User: The target is a metal-binding protein from Bacillota: MEILQELEKIIEECGVFEYGVIAPKRVSFMQEVRAMCEVNSCGTYGTRWICPPGIGSIQECRERCLEYQTMLVFTGKYELEDSFDYEGMIEGIDRFKKMVRMIDKAVNPLLTTYLLLGNEGCDRCETCTYPVAPCRFPQRVNPPIESMGIMVSELAKQIGIKYINGKNTITYFGALLF
The starting design is a 67-residue minibinder: GKKEEEEELFQKLPSLPPFMKINKKLYEKMKKDGKMTREEYKEELIEFLKKLDEIEKKILKKLKKKQ

Predicted complex (target, then binder):
């Protein structure tokens, strides 16, 4: 309870748009959501340790999340020129990644163990070591929340935050499990 | 108008994962390769998103059955 309030203040200071709390055991982990990643619209499927299939099976992802008692879900809201604004969506991804890294840095001294989920594929290395060698930064990477098989639109309903936040906007989701 | 309806389509597909609204291959065909006009890009992206919406409806059906 007390640590949750501190973490909520931290993510507010990092600029999250909305947030909510859920027990990981109440979250659905769905192979069908993972199947949507196979469409590879963003281009990172099968190229990163934190993307499918490298991130592991849906069962393995579920087991990782269930090691924790609390899931603090948070969002970032970004403006787009219109609904077809690819460049705005990419800029939003980059801004959200920076916010997640700020959160990671701020919570690291407070938590013994945690899992911090972010958005879309990893960009820490010019060329990922997947599949030929282990990840270079296994303690620092932030897997995309959708890589865990989590349907963020349903997650948002469960915790009472919004998936759609206005005309010509896009919302990205992350989570801190602890 | 038709343009407003097309632009609002993304906002009316509320269950899509945010990253699925991004299609790098289509964007590159339009912007970098010159193989596609912006109007053709919009049409192709709308068709892509409609297919994903159908997949999502199947996922939601399965979630209801688990409840």
């Amino acid at each position: 309870m007390e640590i949750l309030q501190e973490l909520e203040k931290i993510i507010e200071e990092c600029g999250v748009f909305e947030y909510g709390v859920i027990a990981p055991k109440r979250v659905s982990f769905m192979q069908e959501v993972r199947a949507m990643c196979e469409v590879n619209s963003c281009g990172t499927y099968g190229t990163r340790w934190i993307c499918p299939p490298g991130i592991g099976s849906i069962q393995e992802c579920r087991e990782r999340c269930l090691e924790y008692q609390t899931m603090l879900v948070f969002t970032g809201k970004y403006e787009l020129e219109d609904s077809f604004d690819y460049e705005g969506m990419i800029e939003g991804i980059d801004r959200f990644k920076k916010m997640v890294r700020m959160i990671d840095k701020a919570v690291n001294p407070l938590l013994t163990t945690y899992l911090l989920l972010g958005n879309e594929g990893c960009d820490r290395c010019e060329t990922c070591t997947y599949p030929v060698a282990p990840c270079r930064f296994p303690q620092r990477v932030n897997p995309p929340i959708e890589s865990m098989g989590i349907m963020v639109s349903e997650l948002a309903k469960q915790i009472g935050i919004k998936y759609i936040n206005g005309k010509n906007t896009i919302t990205y989701f992350g989570a801190l499990l602890f | 108008g038709k343009k407003e309806e097309e632009e609002e389509l993304f906002q009316k597909l509320p269950s899509l994962p945010p990253f699925m609204k991004i299609n790098k291959k289509l964007y590159e065909k339009m912007k970098k390769d010159g193989k596609m006009t912006r109007e053709e890009y919009k049409e192709e992206l709308i068709e892509f998103l409609k297919k994903l919406d159908e997949i999502e409806k199947k996922i939601l059906k399965k979630l209801k059955k688990k409840q």
Where do they meet?

Reply: The structures here are computed, so every binding effect is a prediction, not a measurement. The binder has three helices. Its Phe10, Lys42, Leu45 and Ile46 gather around target Phe84, while helix 2 lies against target Tyr86 and Met89. The loop after helix 1 runs past target Ser153 and Tyr163, and the end of helix 3 covers target Glu32, Met36 and Met151.

User: What does Glu7Leu/Ile22Leu do to the binder?

Reply: It ranks about the same, so the starting design remains the parent, the best design so far. In helix 1, Glu7 only grazes target Ser83 and Phe84, and leucine finds no lasting partner. In helix 2, Leu22 keeps the backbone hydrogen bond to target Ser41 and the packing against Tyr86 and Met89, losing Ile90.

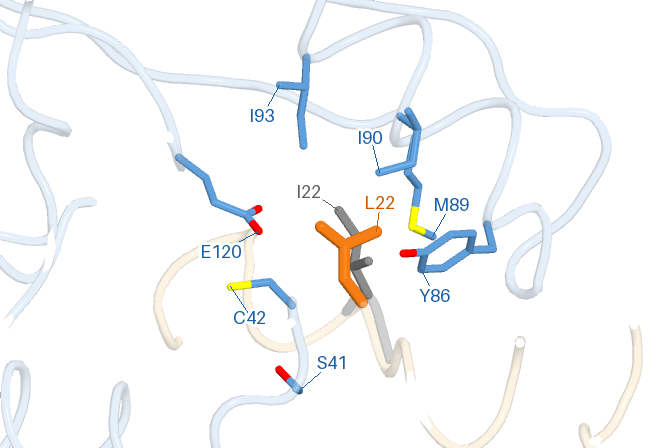
Ile22Leu is shown with the old side chain gray, the new one orange, and target residues including Ser41, Tyr86, Met89 and Ile90 blue. Throughout, dashed lines are the polar contacts of just the one model drawn; the text follows the consensus of the predictions, so the two can differ.

User: And Leu13Pro/Ile22Glu?

Reply: This ranks higher and becomes the parent. The binder shifts, and loop residue 13, which only brushed target Tyr163, now hydrogen-bonds to it through the backbone and rests on Ile164. Binder Lys12 and Ser15 also gain contacts there, while Glu22 loses steady contact with the target. A better-seated loop may outweigh that loss, but neither mutation is isolated.

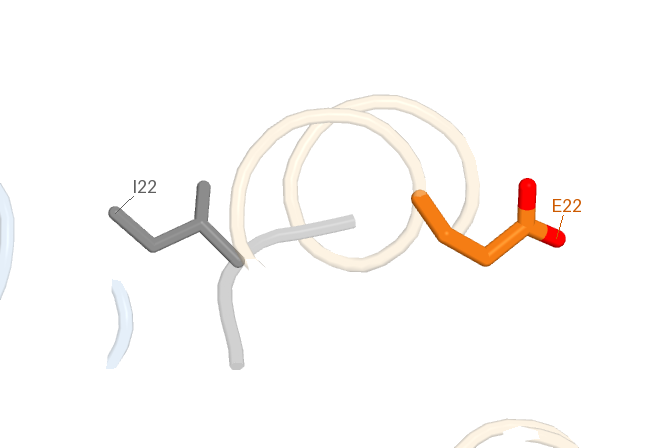
Ile22Glu is shown with the old binder laid onto the new pose and no target residue near enough to draw.

User: How does Glu56Asn/Ile59Phe, in helix 3, fare?

Reply: Predicted binding is weaker. Asn56 still touches target Met151 but lacks glutamate's hydrogen bond to Ser153. Phe59 keeps target Glu32 and loses Met30 and Met151 as the binder moves. The shorter reach of asparagine or the bulk of the ring could be responsible.

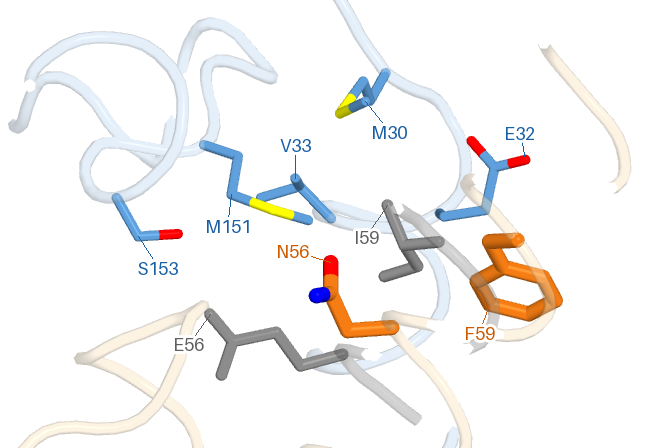
Glu56Asn/Ile59Phe is shown with target Met30, Glu32, Val33, Met151 and Ser153.

User: What about Pro13Leu/Glu28Asp?

Reply: The pair is predicted to be harmless, and the parent stays. Leu13 gives up the bond to target Tyr163 and the contact with Ile164, though binder Gln11 picks up the latter. Position 28, in helix 2, has no stable partner either way. Proline itself therefore seems dispensable.

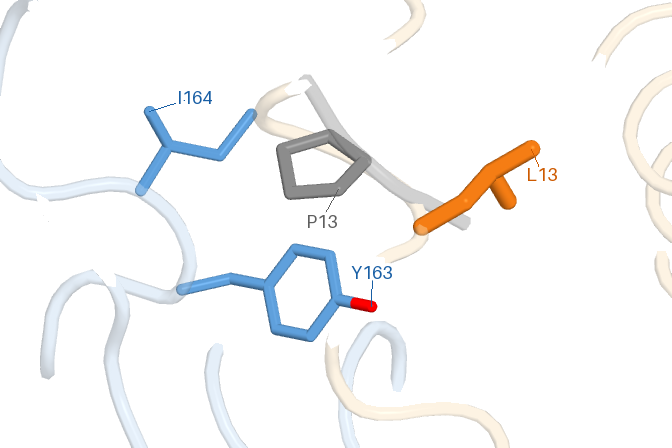
Pro13Leu is shown beside target Tyr163 and Ile164.

User: What happens with Leu16Asp/Phe19Ile in helix 2?

Reply: The predicted effect is negative. Leu16 lay against target Met36, whereas aspartate sits near Glu146, where the like charges probably repel. Ile19 also loses the ring's contact with target Met89, so both mutations remove hydrophobic packing.

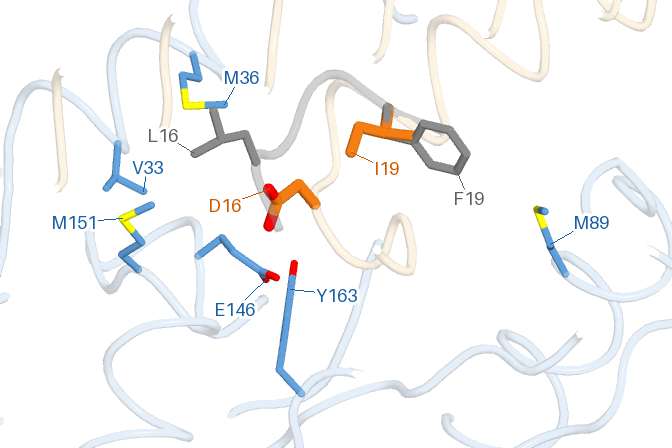
Leu16Asp/Phe19Ile is shown with target residues including Met36, Met89 and Glu146.

User: And Ser15Met/Tyr41Trp?

Reply: It ranks far lower, with no reliable placement on the target. In the parent, loop residue Ser15 hydrogen-bonds to target Ser153 and Tyr163, and Tyr41 in helix 3 leans on target Phe84. Both replacements are larger and may not fit, though no contacts are available to confirm that.

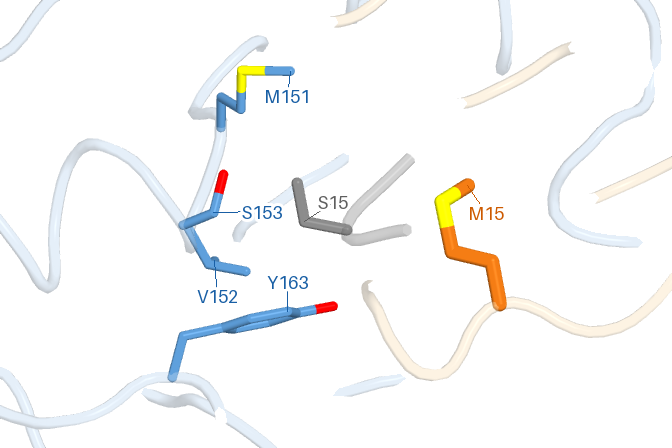
Ser15Met is laid onto the parent's pose beside target Met151, Val152, Ser153 and Tyr163.

User: What does the round with Phe10Ser/Glu56Lys show?

Reply: The ranking is essentially unchanged, and neither is kept. Ser10 trades packing on target Ser83 and Phe84 for hydrogen bonds to Ser83. Lys56 loses the bond to target Ser153, but its long chain reaches Met36 as well as Met151. Gains and losses may cancel.

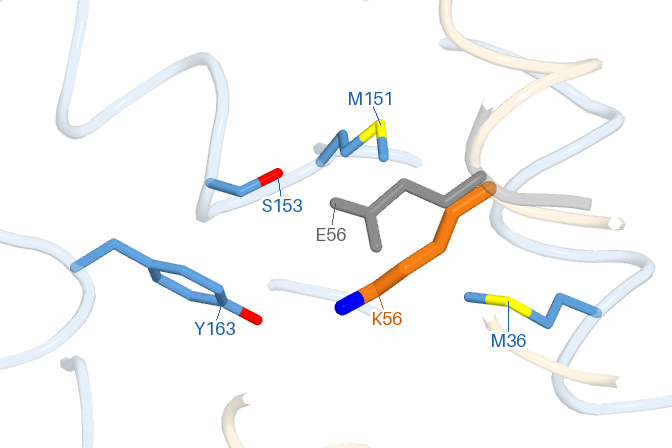
Glu56Lys is shown with target Met36, Met151, Ser153 and Tyr163.

User: How about Tyr41Thr/Leu63Met in helix 3?

Reply: Predicted binding is much weaker, and the binder's position becomes uncertain. Tyr41 had touched target Phe84, and Leu63 target Met30 and Glu154. Both rounds replacing Tyr41 fare badly, suggesting that its ring suits this spot, although each includes another mutation.

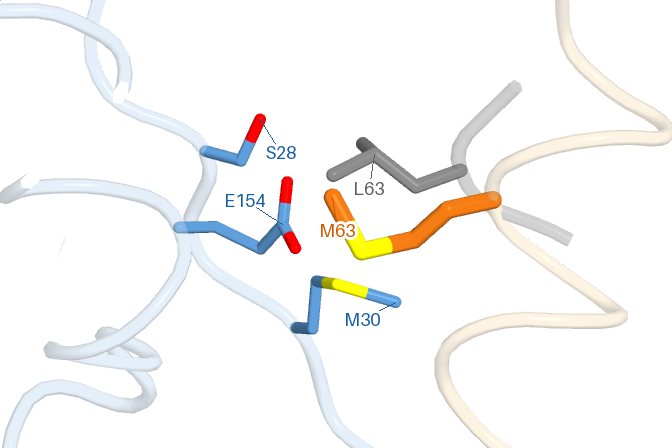
Leu63Met is shown with target Ser28, Met30 and Glu154.

User: And Pro13Leu/Glu56Phe?

Reply: The predicted effect is neutral, so the parent stands. Phe56 loses the bond to target Ser153 but spreads over Glu32, Met36 and Met151. Meanwhile the binder shifts, Leu13 leaves target Tyr163 and Ile164, and binder Phe10 comes off target Ser83 and Phe84, possibly offsetting the new packing.

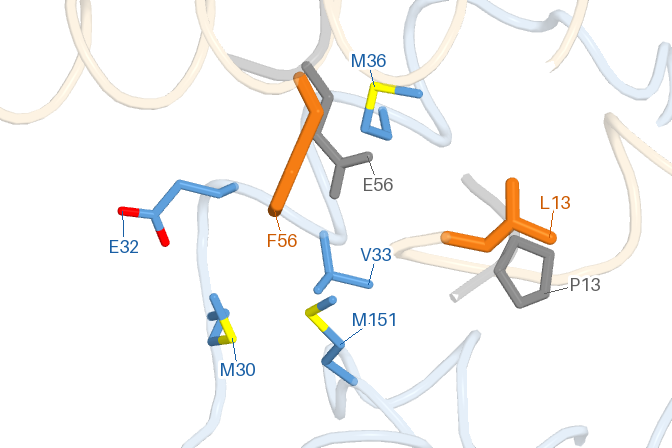
Pro13Leu/Glu56Phe is shown near target Glu32, Met36 and Met151, with the old binder laid onto the new pose.

User: What about Pro18Ala/Glu56Phe?

Reply: This ranks far higher and becomes the parent. In a shifted pose, Phe56 exchanges target Met151 and Ser153 for Met36 and Val39, a hydrophobic surface suited to an aromatic ring. Position 18, in helix 2, moves from target Met36 and Ser41 to Ser41 and Cys42. Since Phe56 brought no net gain alongside Leu13, the benefit may come from alanine or from the combination, perhaps because it frees target Met36 for the ring.

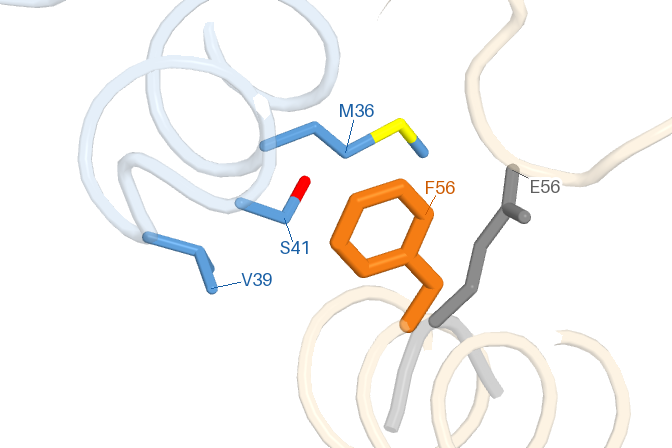
Glu56Phe is shown with target Met36, Val39 and Ser41, with the old binder laid onto the new pose.

User: What does Asn23Trp/Arg38Val do?

Reply: It is predicted to be very harmful, and no dependable complex emerges. In helix 2, Asn23 had bonded to the backbone of target Phe84 and touched Tyr86. In helix 3, Arg38 had touched target Phe84 and formed a salt bridge with Asp82. Valine cannot supply that charge, and tryptophan may crowd the site.

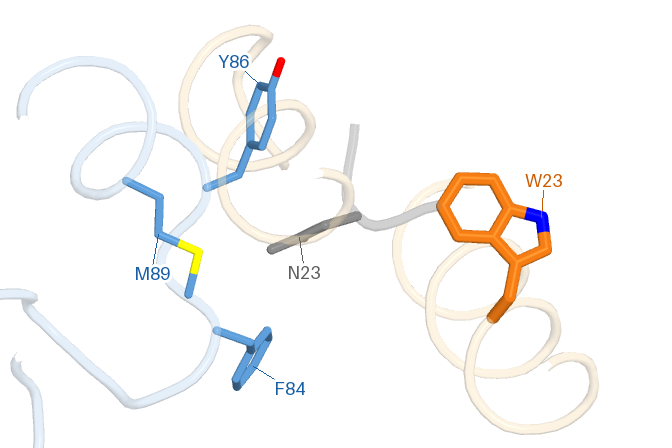
Asn23Trp is laid onto the parent's pose beside target Phe84, Tyr86 and Met89.

User: And Lys12Leu/Ser15Thr in the loop?

Reply: The predicted effect is strongly negative. Lys12 lay against target Tyr163, which the shorter leucine hardly reaches. Position 15 merely skims the target either way. Farther off, binder Asn23 and Arg38 lose contacts with target Phe84, but the local changes do not readily explain so large a drop.

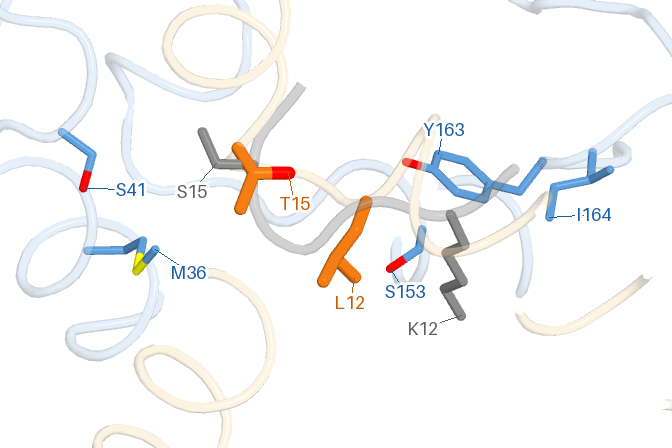
Lys12Leu/Ser15Thr is shown with target Met36, Ser41, Ser153, Tyr163 and Ile164.

User: How does Leu16Ser/Leu63Ala fare?

Reply: It ranks much lower. Ser16 loses leucine's contact with target Tyr172, Ala63 keeps target Glu32 but loses Gln31, and the binder moves. Together with the Leu16Asp round, this hints that position 16 needs a hydrophobic side chain, though neither round isolates it.

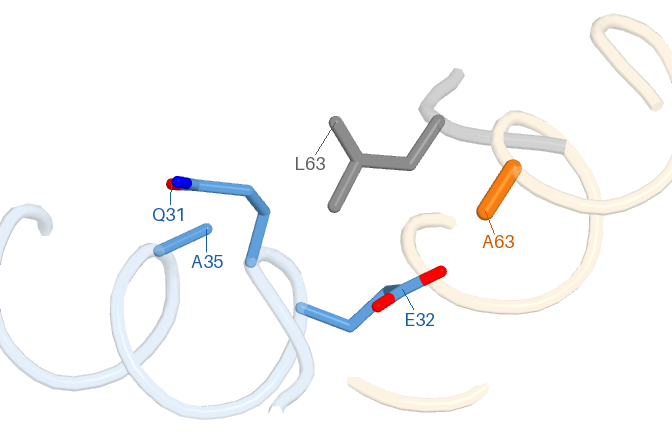
Leu63Ala is shown with target Gln31, Glu32 and Ala35.

User: What about Phe10Asn/Leu45Met?

Reply: Predicted binding is far weaker. Asn10 loses target Ser83 and Phe84 without the compensating hydrogen bonds that serine made earlier. Met45, in helix 3, still meets target Phe84, but binder Asn23 and Arg38 let go of it. A looser fit around that ring is a plausible cause.

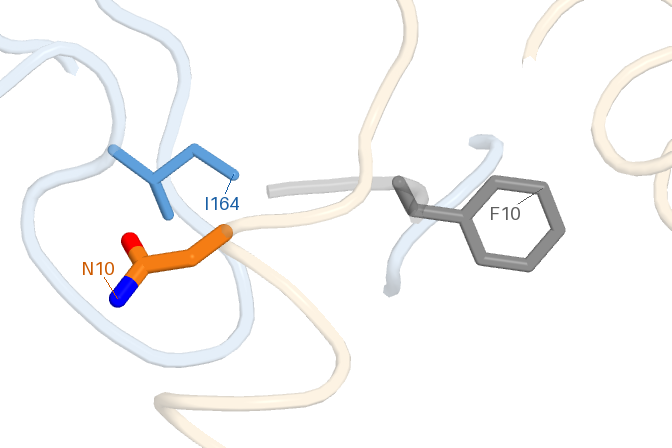
Phe10Asn is shown near target Ile164, with the old binder laid onto the new pose.

User: And Asn23Leu/Lys24Val in helix 2?

Reply: This is predicted to be very harmful, leaving no trustworthy binding arrangement. Both original residues rested on target Tyr86, and leucine's side chain cannot reproduce asparagine's bond to the backbone of target Phe84. Valine also tends to suit helices poorly, so either mutation could contribute.

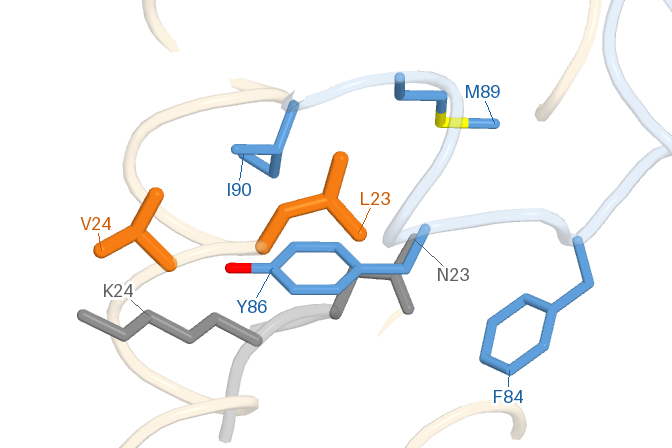
Asn23Leu/Lys24Val is shown with target Phe84, Tyr86, Met89 and Ile90.

User: What happens with Phe10Met/Leu63Ser?

Reply: The pair is predicted to be helpful and is carried forward. Met10 keeps hydrophobic contact with target Phe84 while losing Ser83. Ser63 leaves target Gln31 but adds a hydrogen bond to Glu32, which a leucine side chain cannot make. Binder Gln11 and Lys21 gain bonds to the backbones of target Thr169 and Cys42, respectively. Binder Asn23 loses its bond to target Phe84, so that bond appears nonessential.

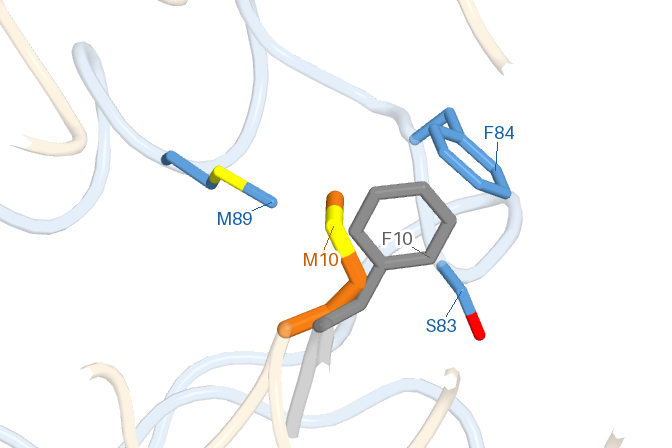
Phe10Met is shown with target Ser83, Phe84 and Met89.

User: And Asp53Asn/Phe56Tyr in helix 3?

Reply: It ranks lower. Position 53 has no lasting contact either way. Tyr56 stays on target Met36, bonds to its backbone and touches Val39 instead of Met151, which Phe56 meets in this parent. However, binder Gln11 loses target Ile164, Gly166 and Thr169. The new hydrogen bond may not repay those distant losses.

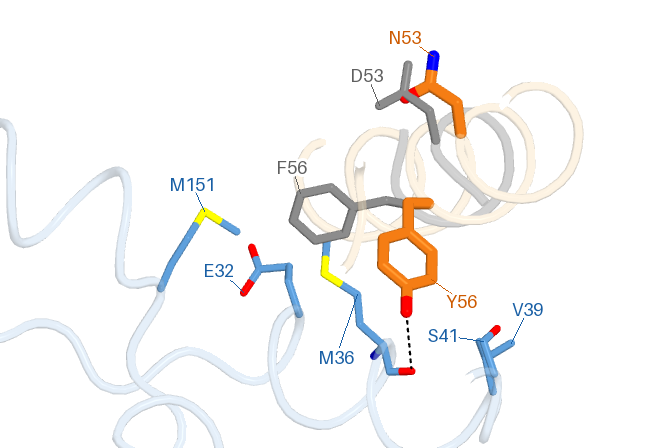
Asp53Asn/Phe56Tyr is shown with target Glu32, Met36, Val39, Ser41 and Met151.

User: Which design is best overall?

Reply: The one carrying Phe10Met/Leu13Pro/Pro18Ala/Ile22Glu/Glu56Phe/Leu63Ser ranks far higher than the start, and its interface is predicted with confidence.
Its sequence is: GKKEEEEELMQKPPSLPAFMKENKKLYEKMKKDGKMTREEYKEELIEFLKKLDEIFKKILKKSKKKQ

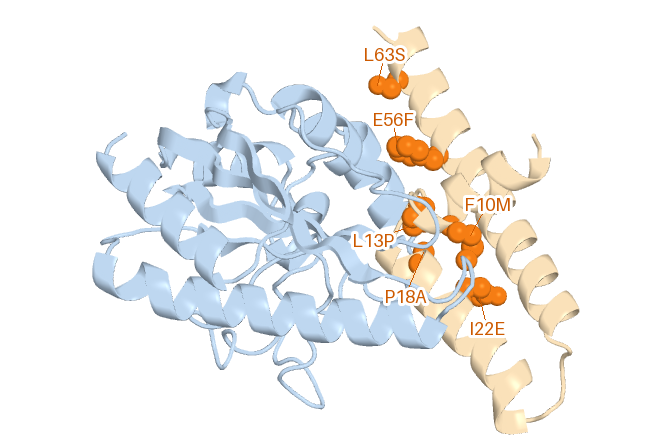
The whole complex is shown with the target pale blue, the binder pale orange and side chains that differ from the start as orange spheres.

User: What does this target want from a binder?

Reply: The predictions favor enclosing target Phe84 with binder Met10, Tyr41, Leu45 and Ile46, with positively charged Arg38 facing target Asp82. Binder Phe19 and Met20 supply hydrophobic packing on target Met89, while Asn23, Lys24 and Tyr27 line target Tyr86.

They also favor Phe56 on target Met36 together with a small Ala18, hydrophobic Leu16 on target Tyr172, and long Lys12 on target Tyr163. Polar side chains fit where they find partners, as Gln11 does with target Gly166 and Thr169, and Ser63 with target Glu32.

They argue against polar residues at binder position 16, larger ones at 15, and replacing Asn23 or Tyr41. Because the mutations come in pairs, each single-position preference remains an inference.